User: What surface does this minibinder cover on its target, 2-hydroxy-6-oxo-6-phenylhexa-2,4-dienoate hydrolase from Gammaproteobacteria?

Target: MNLLNKKLPEPLIADFGQYRLNWREAGQGHPVVLLHGISSGSASWVSQLTSPSLTKHYHLYSWDAPGYLESRELETTTPTAIDYANALNAFIDKLALSNIVLVGHSLGAIMASAFASQYPNKVKGLILANPAQGYATKSPDQQKQVYQQRQDIVLSSGIEAYAQNRAAALLSANATTEKVNWVQQNMKKLNPKGFLAAAWMLAHDDISQYLNRYDGPLKILVGTEDTITPPAQVEQLARQKNCPYFLINQAGHASYLDAPDAFNNHLQQFLETLYCQAE

Starting binder: MRFRDFDDAMAYFFELARDFDPDDPFFKVLARKFRRRLQRVLEKGGDDTSERIRFLIHDFFFELYLYQ

Modelled complex:
Amino acid sequence: MNLLNKKLPEPLIADFGQYRLNWREAGQGHPVVLLHGISSGSASWVSQLTSPSLTKHYHLYSWDAPGYLESRELETTTPTAIDYANALNAFIDKLALSNIVLVGHSLGAIMASAFASQYPNKVKGLILANPAQGYATKSPDQQKQVYQQRQDIVLSSGIEAYAQNRAAALLSANATTEKVNWVQQNMKKLNPKGFLAAAWMLAHDDISQYLNRYDGPLKILVGTEDTITPPAQVEQLARQKNCPYFLINQAGHASYLDAPDAFNNHLQQFLETLYCQAE
Amino acid sequence: MRFRDFDDAMAYFFELARDFDPDDPFFKVLARKFRRRLQRVLEKGGDDTSERIRFLIHDFFFELYLYQ
């Protein structure tokens, strides 16, 4: 009940080389960078950004990817996850961050994996939460439908109607009205051009091509009620990487909001393993 | 397409989904979430209720399509 009344850090905006990006930040200490999914933004991470236990020893950065909120779009309308990873690299370099832990949710998992494959020396560890895997290896019809459905939303019913009708799908069946409204308010802020560019990447990219080149610490999480990135498919990815894999009980796709205590415990345990043992 | 009440909408939904295995864990979760979303739409009511129900049905079958 009080979770969504917490003081979310105000958005910041700056130029990062050729990119202009929004982000939010909280805490101090070891850098943790949070990457949202296709129907989300930096505000999605409210339960992490306002967590006293996380912000005590970790400096959390939650970006708005290119084309989200006031972040400028990429120059291409047909991006790969590498295009987003290059923007992320500019962000990280200007902030002088090193030895970061990346947390990629859904589509953000593809972006995080691409970054970790391109810049392995900058990544201390990787968490993939409810990861999308992309449709590059699926049928051409599925690729077309994944993109076309989002195009139809933008051109026909509109973002506000989409947010009103789709928000609850990201959550567990038992989600409170407060959590549904939080997701809905964030989805209403989707920029059509940025949303379609991200949808192109979802339809035509493949997380495995990046993740196969990442040999560092890795943890995979998924909610048991996730119907968007179902547990069975996520478990297959974890088996391919032979990495730790955890179910979050009674959580949907937005597991960081559905079960914030369990999500934050998994994040904190991973961070403690990587940073505290180095002392 | 118009629905008189919750049971009418659910009957239409199950007719459309008749070929899917009702014991599949994915289907059970998706159907439970659909039922809850439908309840929210009907409790709110209003002029756009039928349009919102049509969205829910389309959304459900799109997720089934991508799952298969």

Expert: Its second and third helices cover the target's helical stretches around Gln145 and Arg166 and the loops around Ala173 and Thr227. Positions up to 68 here are the binder's, and higher ones the target's. All structures and binding effects are computed, and would take experiments to confirm.

User: What happens with Glu51 to Ser, Phe60 to Tyr and Glu63 to Gln?

Expert: Of these, only Glu63 starts with steady contacts, a salt bridge to the target's Arg166 and a hydrogen bond to Thr227. The round brings a predicted gain and becomes the running best. Gln63 keeps the hydrogen bond and meets Ile228, Tyr60 reaches Ala169, and Ser51 stays off the target. The added packing may help, but no single replacement can be credited.

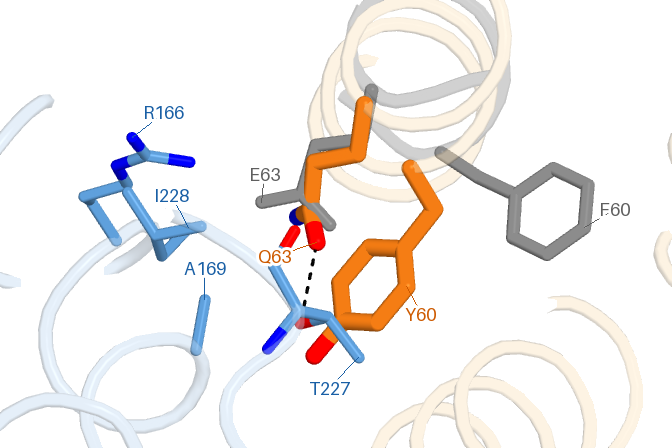
Glu63 to Gln and Phe60 to Tyr, old side chains gray and new orange, with the target's Arg166, Ala169, Thr227 and Ile228 in blue. The close-ups each come from a single predicted structure, whose polar contacts are dashed; only those that persist from model to model count as bonds in the text.

User: Building on that, what about Lys33 to Leu?

Expert: Lys33 hydrogen-bonds to Thr227 and the backbones of Ala169, Leu171 and Glu225. Predicted binding is weaker with leucine. It rests against Ala173 and Glu225, but its side chain cannot donate hydrogen bonds, which probably explains the loss.

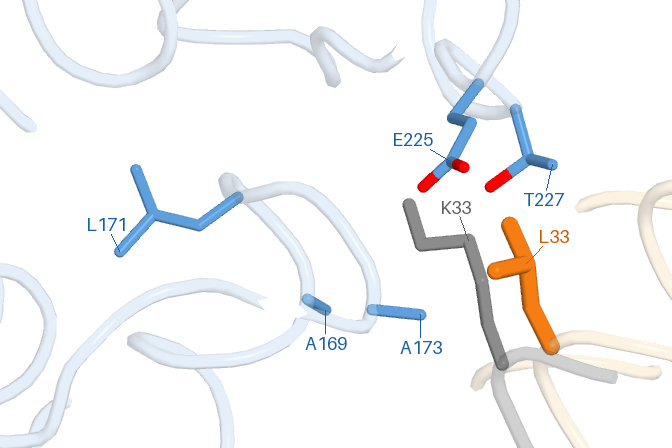
Lys33 to Leu among the target's Ala169, Leu171, Ala173, Glu225 and Thr227.

User: And Phe55 to Trp?

Expert: Phe55, on the third helix, lies against the target's Tyr162, Asn165 and Arg166. Predicted affinity is about the same, so phenylalanine stays. Tryptophan covers the same residues, suggesting that the larger ring fits but adds little.

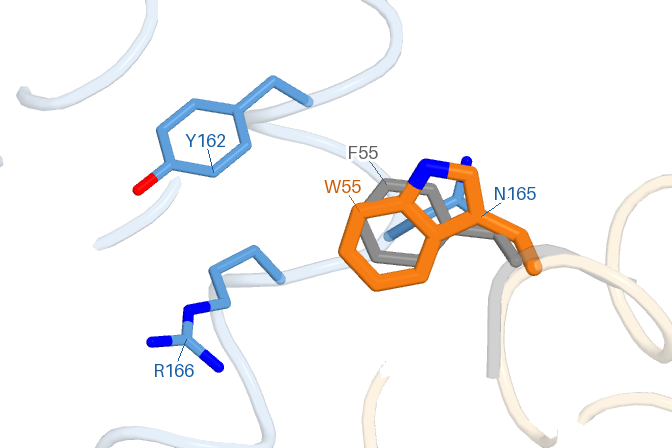
Phe55 to Trp beside the target's Tyr162, Asn165 and Arg166.

User: How does Arg36 to Lys fare?

Expert: Arg36 touches Ala173 and hydrogen-bonds to Asn174 in a target loop. Predicted binding hardly changes, and the replacement is not kept. Lysine makes both contacts, so either long, positive side chain seems to serve.

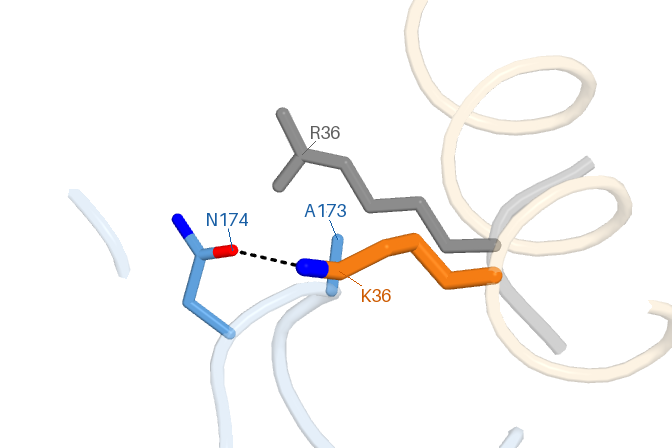
Arg36 to Lys near the target's Ala173 and Asn174.

User: What does Leu30 to Tyr do?

Expert: Leu30, on the second helix, sits against the target's Thr227. The result is a large predicted loss. Tyrosine still touches Thr227, while the binder's Phe55 loses Arg166 and Gln63 loses Ile228. The bulky ring may shift the binder, though these contacts do not fully explain so large a drop.

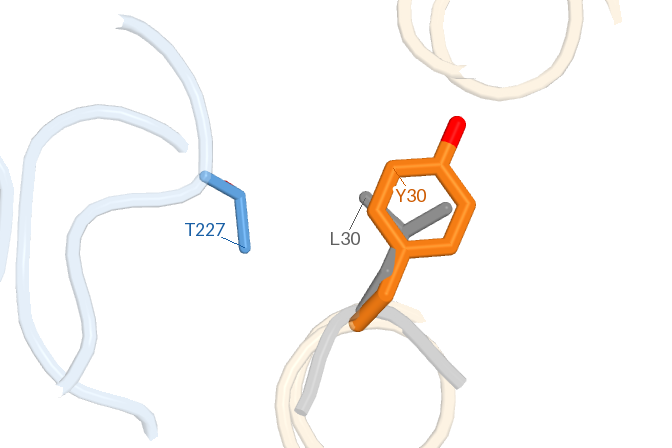
Leu30 to Tyr beside the target's Thr227.

User: What about Arg40 to Lys?

Expert: In the running best, Arg40 only grazes Ala173, Asn174 and Ala175. Predicted affinity holds level, and arginine remains. Lysine has no lasting contact, but there was probably little to lose.

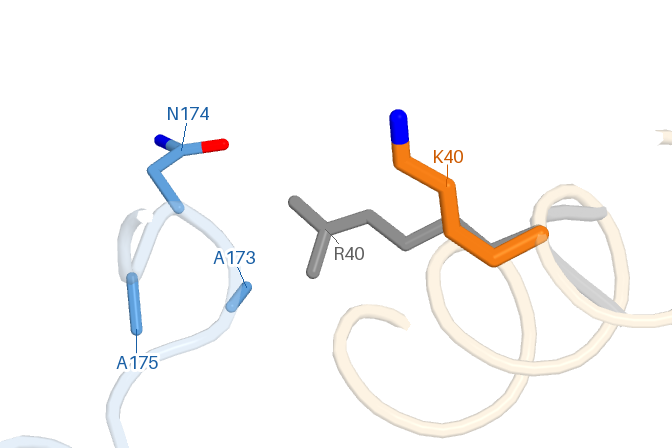
Arg40 to Lys near the target's Ala173, Asn174 and Ala175.

User: And Val29 to Trp?

Expert: Val29 leans on the target's Glu225. The variant is a comparable predicted binder and is set aside. Tryptophan reaches Thr227, Pro230 and Pro231, and the salt bridge with Glu225 passes from the binder's Arg32 to Lys33, which loses its bond to Ala169. Gains and losses may cancel.

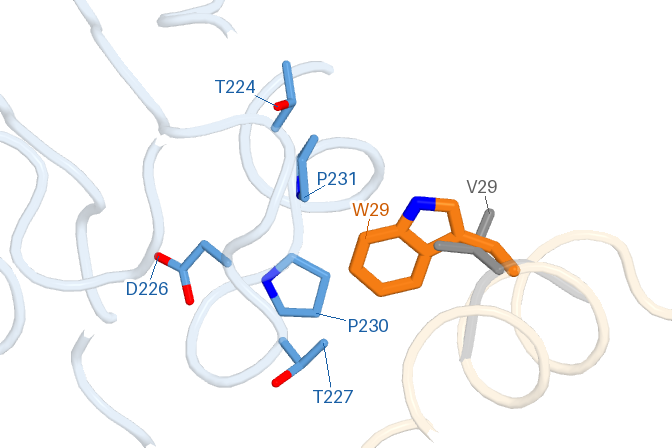
Val29 to Trp, with the old binder overlaid on the new pose, near the target's Thr227, Pro230 and Pro231.

User: What comes of Arg37 to His?

Expert: Arg37 touches Ala168 and hydrogen-bonds to the backbone of Gln164. Predicted binding is stronger, making this the running best. Histidine bonds to the backbone of Asn165 and lies against both Ala168 and Ala169. A compact polar ring may fit over these small target side chains better than flexible arginine does.

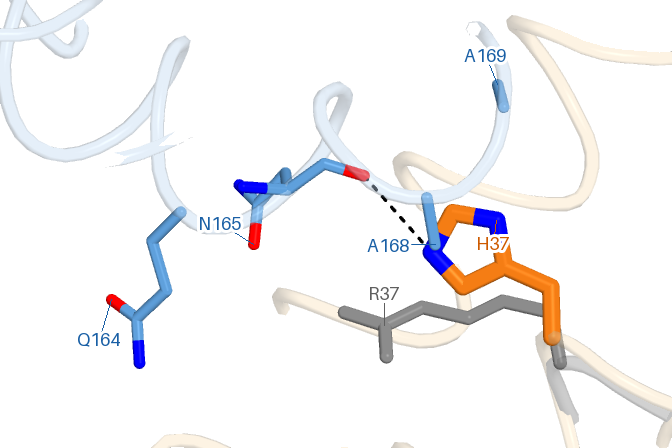
Arg37 to His beside the target's Gln164, Asn165, Ala168 and Ala169.

User: From there, how about Arg32 to Lys, Lys33 to Gln and Arg40 to Met?

Expert: Arg32 forms a salt bridge with Glu225, Lys33 holds its hydrogen-bond network, and Arg40 now bonds to the backbones of Ala173 and Ala175. The combination is a poorer predicted binder. Lys32 touches Ala173 instead, Gln33 bonds only to Glu225 and Thr227, and Met40 has no steady partner. Lost polar contacts are the likely cause, though their shares cannot be separated.

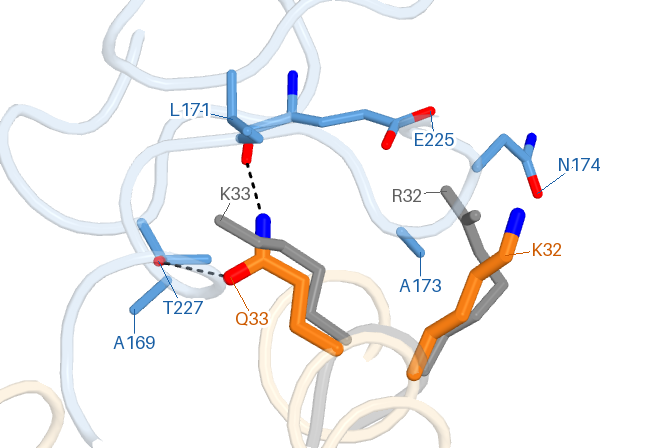
Lys33 to Gln and Arg32 to Lys among the target's Ala169, Leu171, Ala173, Glu225 and Thr227.

User: And Arg32 to Tyr, Lys33 to Arg and Asp59 to Gln?

Expert: Arg32 and Lys33 start as just described, and Asp59 pairs with the target's Arg166. Predicted affinity is lower. Tyr32 moves to Ala173 and Asn174. Arg33 keeps the backbone bonds and gains a salt bridge to Glu225, but loses the hydrogen bond to Thr227. Gln59 offers Arg166 only a hydrogen bond. Losing that charge pair may matter, as may arginine's fit at position 33.

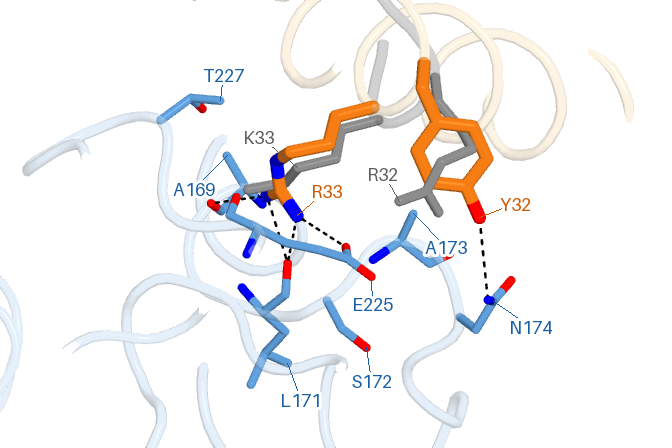
Lys33 to Arg and Arg32 to Tyr among the target's Ala169, Leu171, Ala173, Asn174, Glu225 and Thr227.

User: What about Arg32 to Lys, Phe55 to Ile and Leu66 to Ala?

Expert: Arg32 pairs with Glu225, Phe55 covers Tyr162, Asn165 and Arg166, and Leu66 meets Tyr135 and Val146. This round gives a predicted loss. Lys32 retains the salt bridge, but Ile55 reaches only Asn165, and both Ala66 and its neighbor Tyr65 lose their target contacts. The smaller hydrophobic side chains probably bury too little surface.

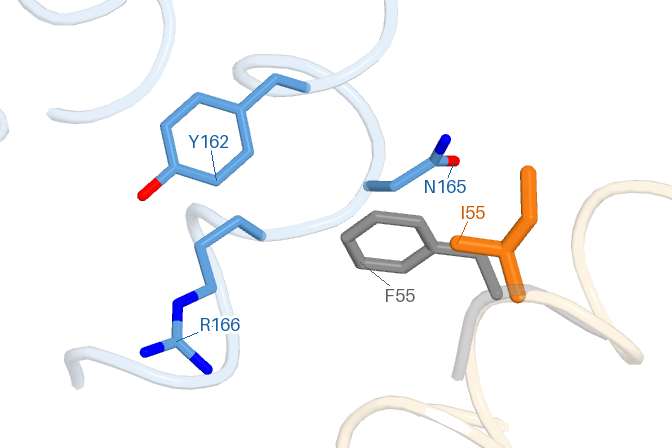
Phe55 to Ile beside the target's Tyr162, Asn165 and Arg166.

User: How do Leu30 to Ser, Asp48 to Glu and Phe62 to Met fare?

Expert: Leu30 contacts Thr227, Asp48 in a binder loop brushes Gln164, and Phe62 spans Gln145 and Gln149. Predicted binding is weaker. Ser30 scarcely reaches Thr227, Glu48 has no steady partner, and Met62 keeps only Gln145. Reduced packing is a plausible reason.

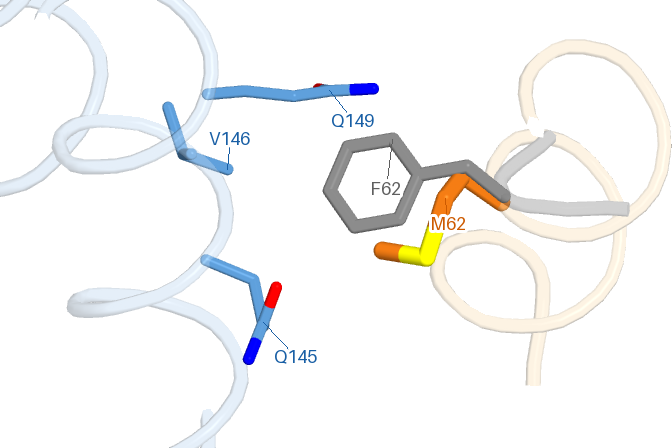
Phe62 to Met near the target's Gln145, Val146 and Gln149.

User: What if Phe62 to Met comes with Arg36 to Lys and Phe55 to Trp?

Expert: Arg36 rests on Ala173, and both phenylalanines start as before. Predicted affinity is essentially unchanged, so the running best stands. Lys36 and Trp55 keep the old partners, while Met62 again loses Gln149. Methionine thus seems tolerable, which points toward Ser30 in the previous round without proving it.

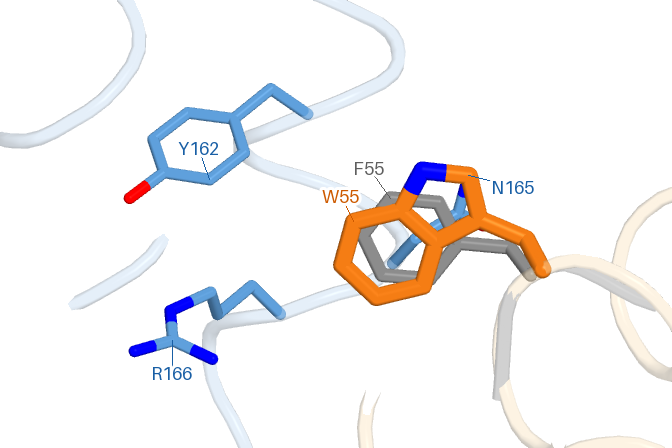
Phe55 to Trp with the target's Tyr162, Asn165 and Arg166.

User: And His37 to Asn, Phe62 to Met and Tyr65 to Leu?

Expert: His37 engages Asn165, Ala168 and Ala169, and Phe62 spans its glutamines. Tyr65 hydrogen-bonds to Asp141 and lies along Gln142 and Gln145. The variant is a poorer predicted binder. Asn37 merely skims the alanines, Met62 keeps only Gln145, and Leu65 and the adjacent Leu66 lose their hold on the target. Since Met62 appears tolerable, position 37, position 65 or both are the likelier cause.

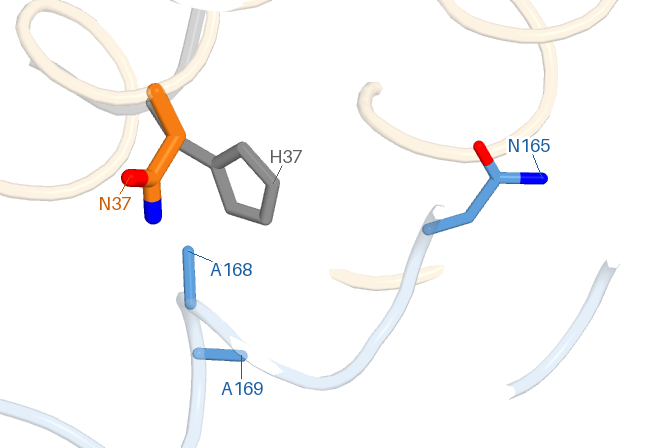
His37 to Asn beside the target's Asn165, Ala168 and Ala169.

User: Which design is best overall?

Expert: The one carrying Glu51 to Ser, Phe60 to Tyr, Glu63 to Gln and Arg37 to His. It is a better predicted binder than the start, with a confidently modelled interface.

Final binder: MRFRDFDDAMAYFFELARDFDPDDPFFKVLARKFRRHLQRVLEKGGDDTSSRIRFLIHDYFFQLYLYQ

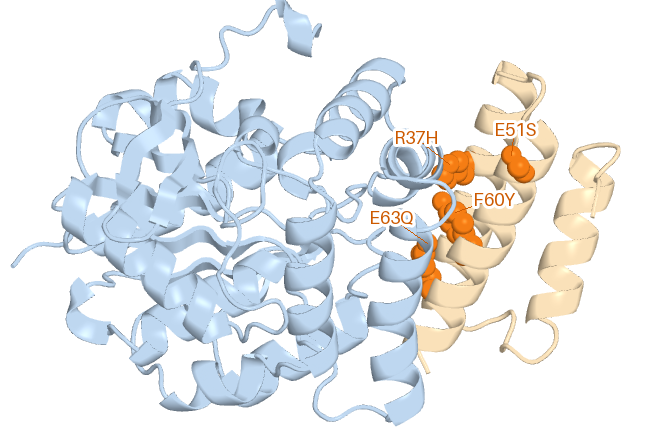
The whole final complex, target pale blue and binder pale orange, with side chains that differ from the start as orange spheres.

User: What does this target want from a binder?

Expert: On the binder's second helix, the predictions favor lysine at 33 to bond with the target's backbone, histidine at 37 over Ala168 and Ala169, and a medium-sized hydrophobic residue like leucine at 30 against Thr227.

On the third helix, where the evidence comes mostly from combined replacements, they favor an aromatic ring at 55, an acid at 59 facing the target's Arg166, Tyr60 with Gln63, and Tyr65 with Leu66 for packing near the helix's end.

Positions 29, 36, 40 and 62 appear more forgiving. The predictions argue against tyrosine at 30 above all, against leucine at 33 and, less certainly, against shrinking the packing side chains or giving up the salt bridges to the target's Arg166 and Glu225.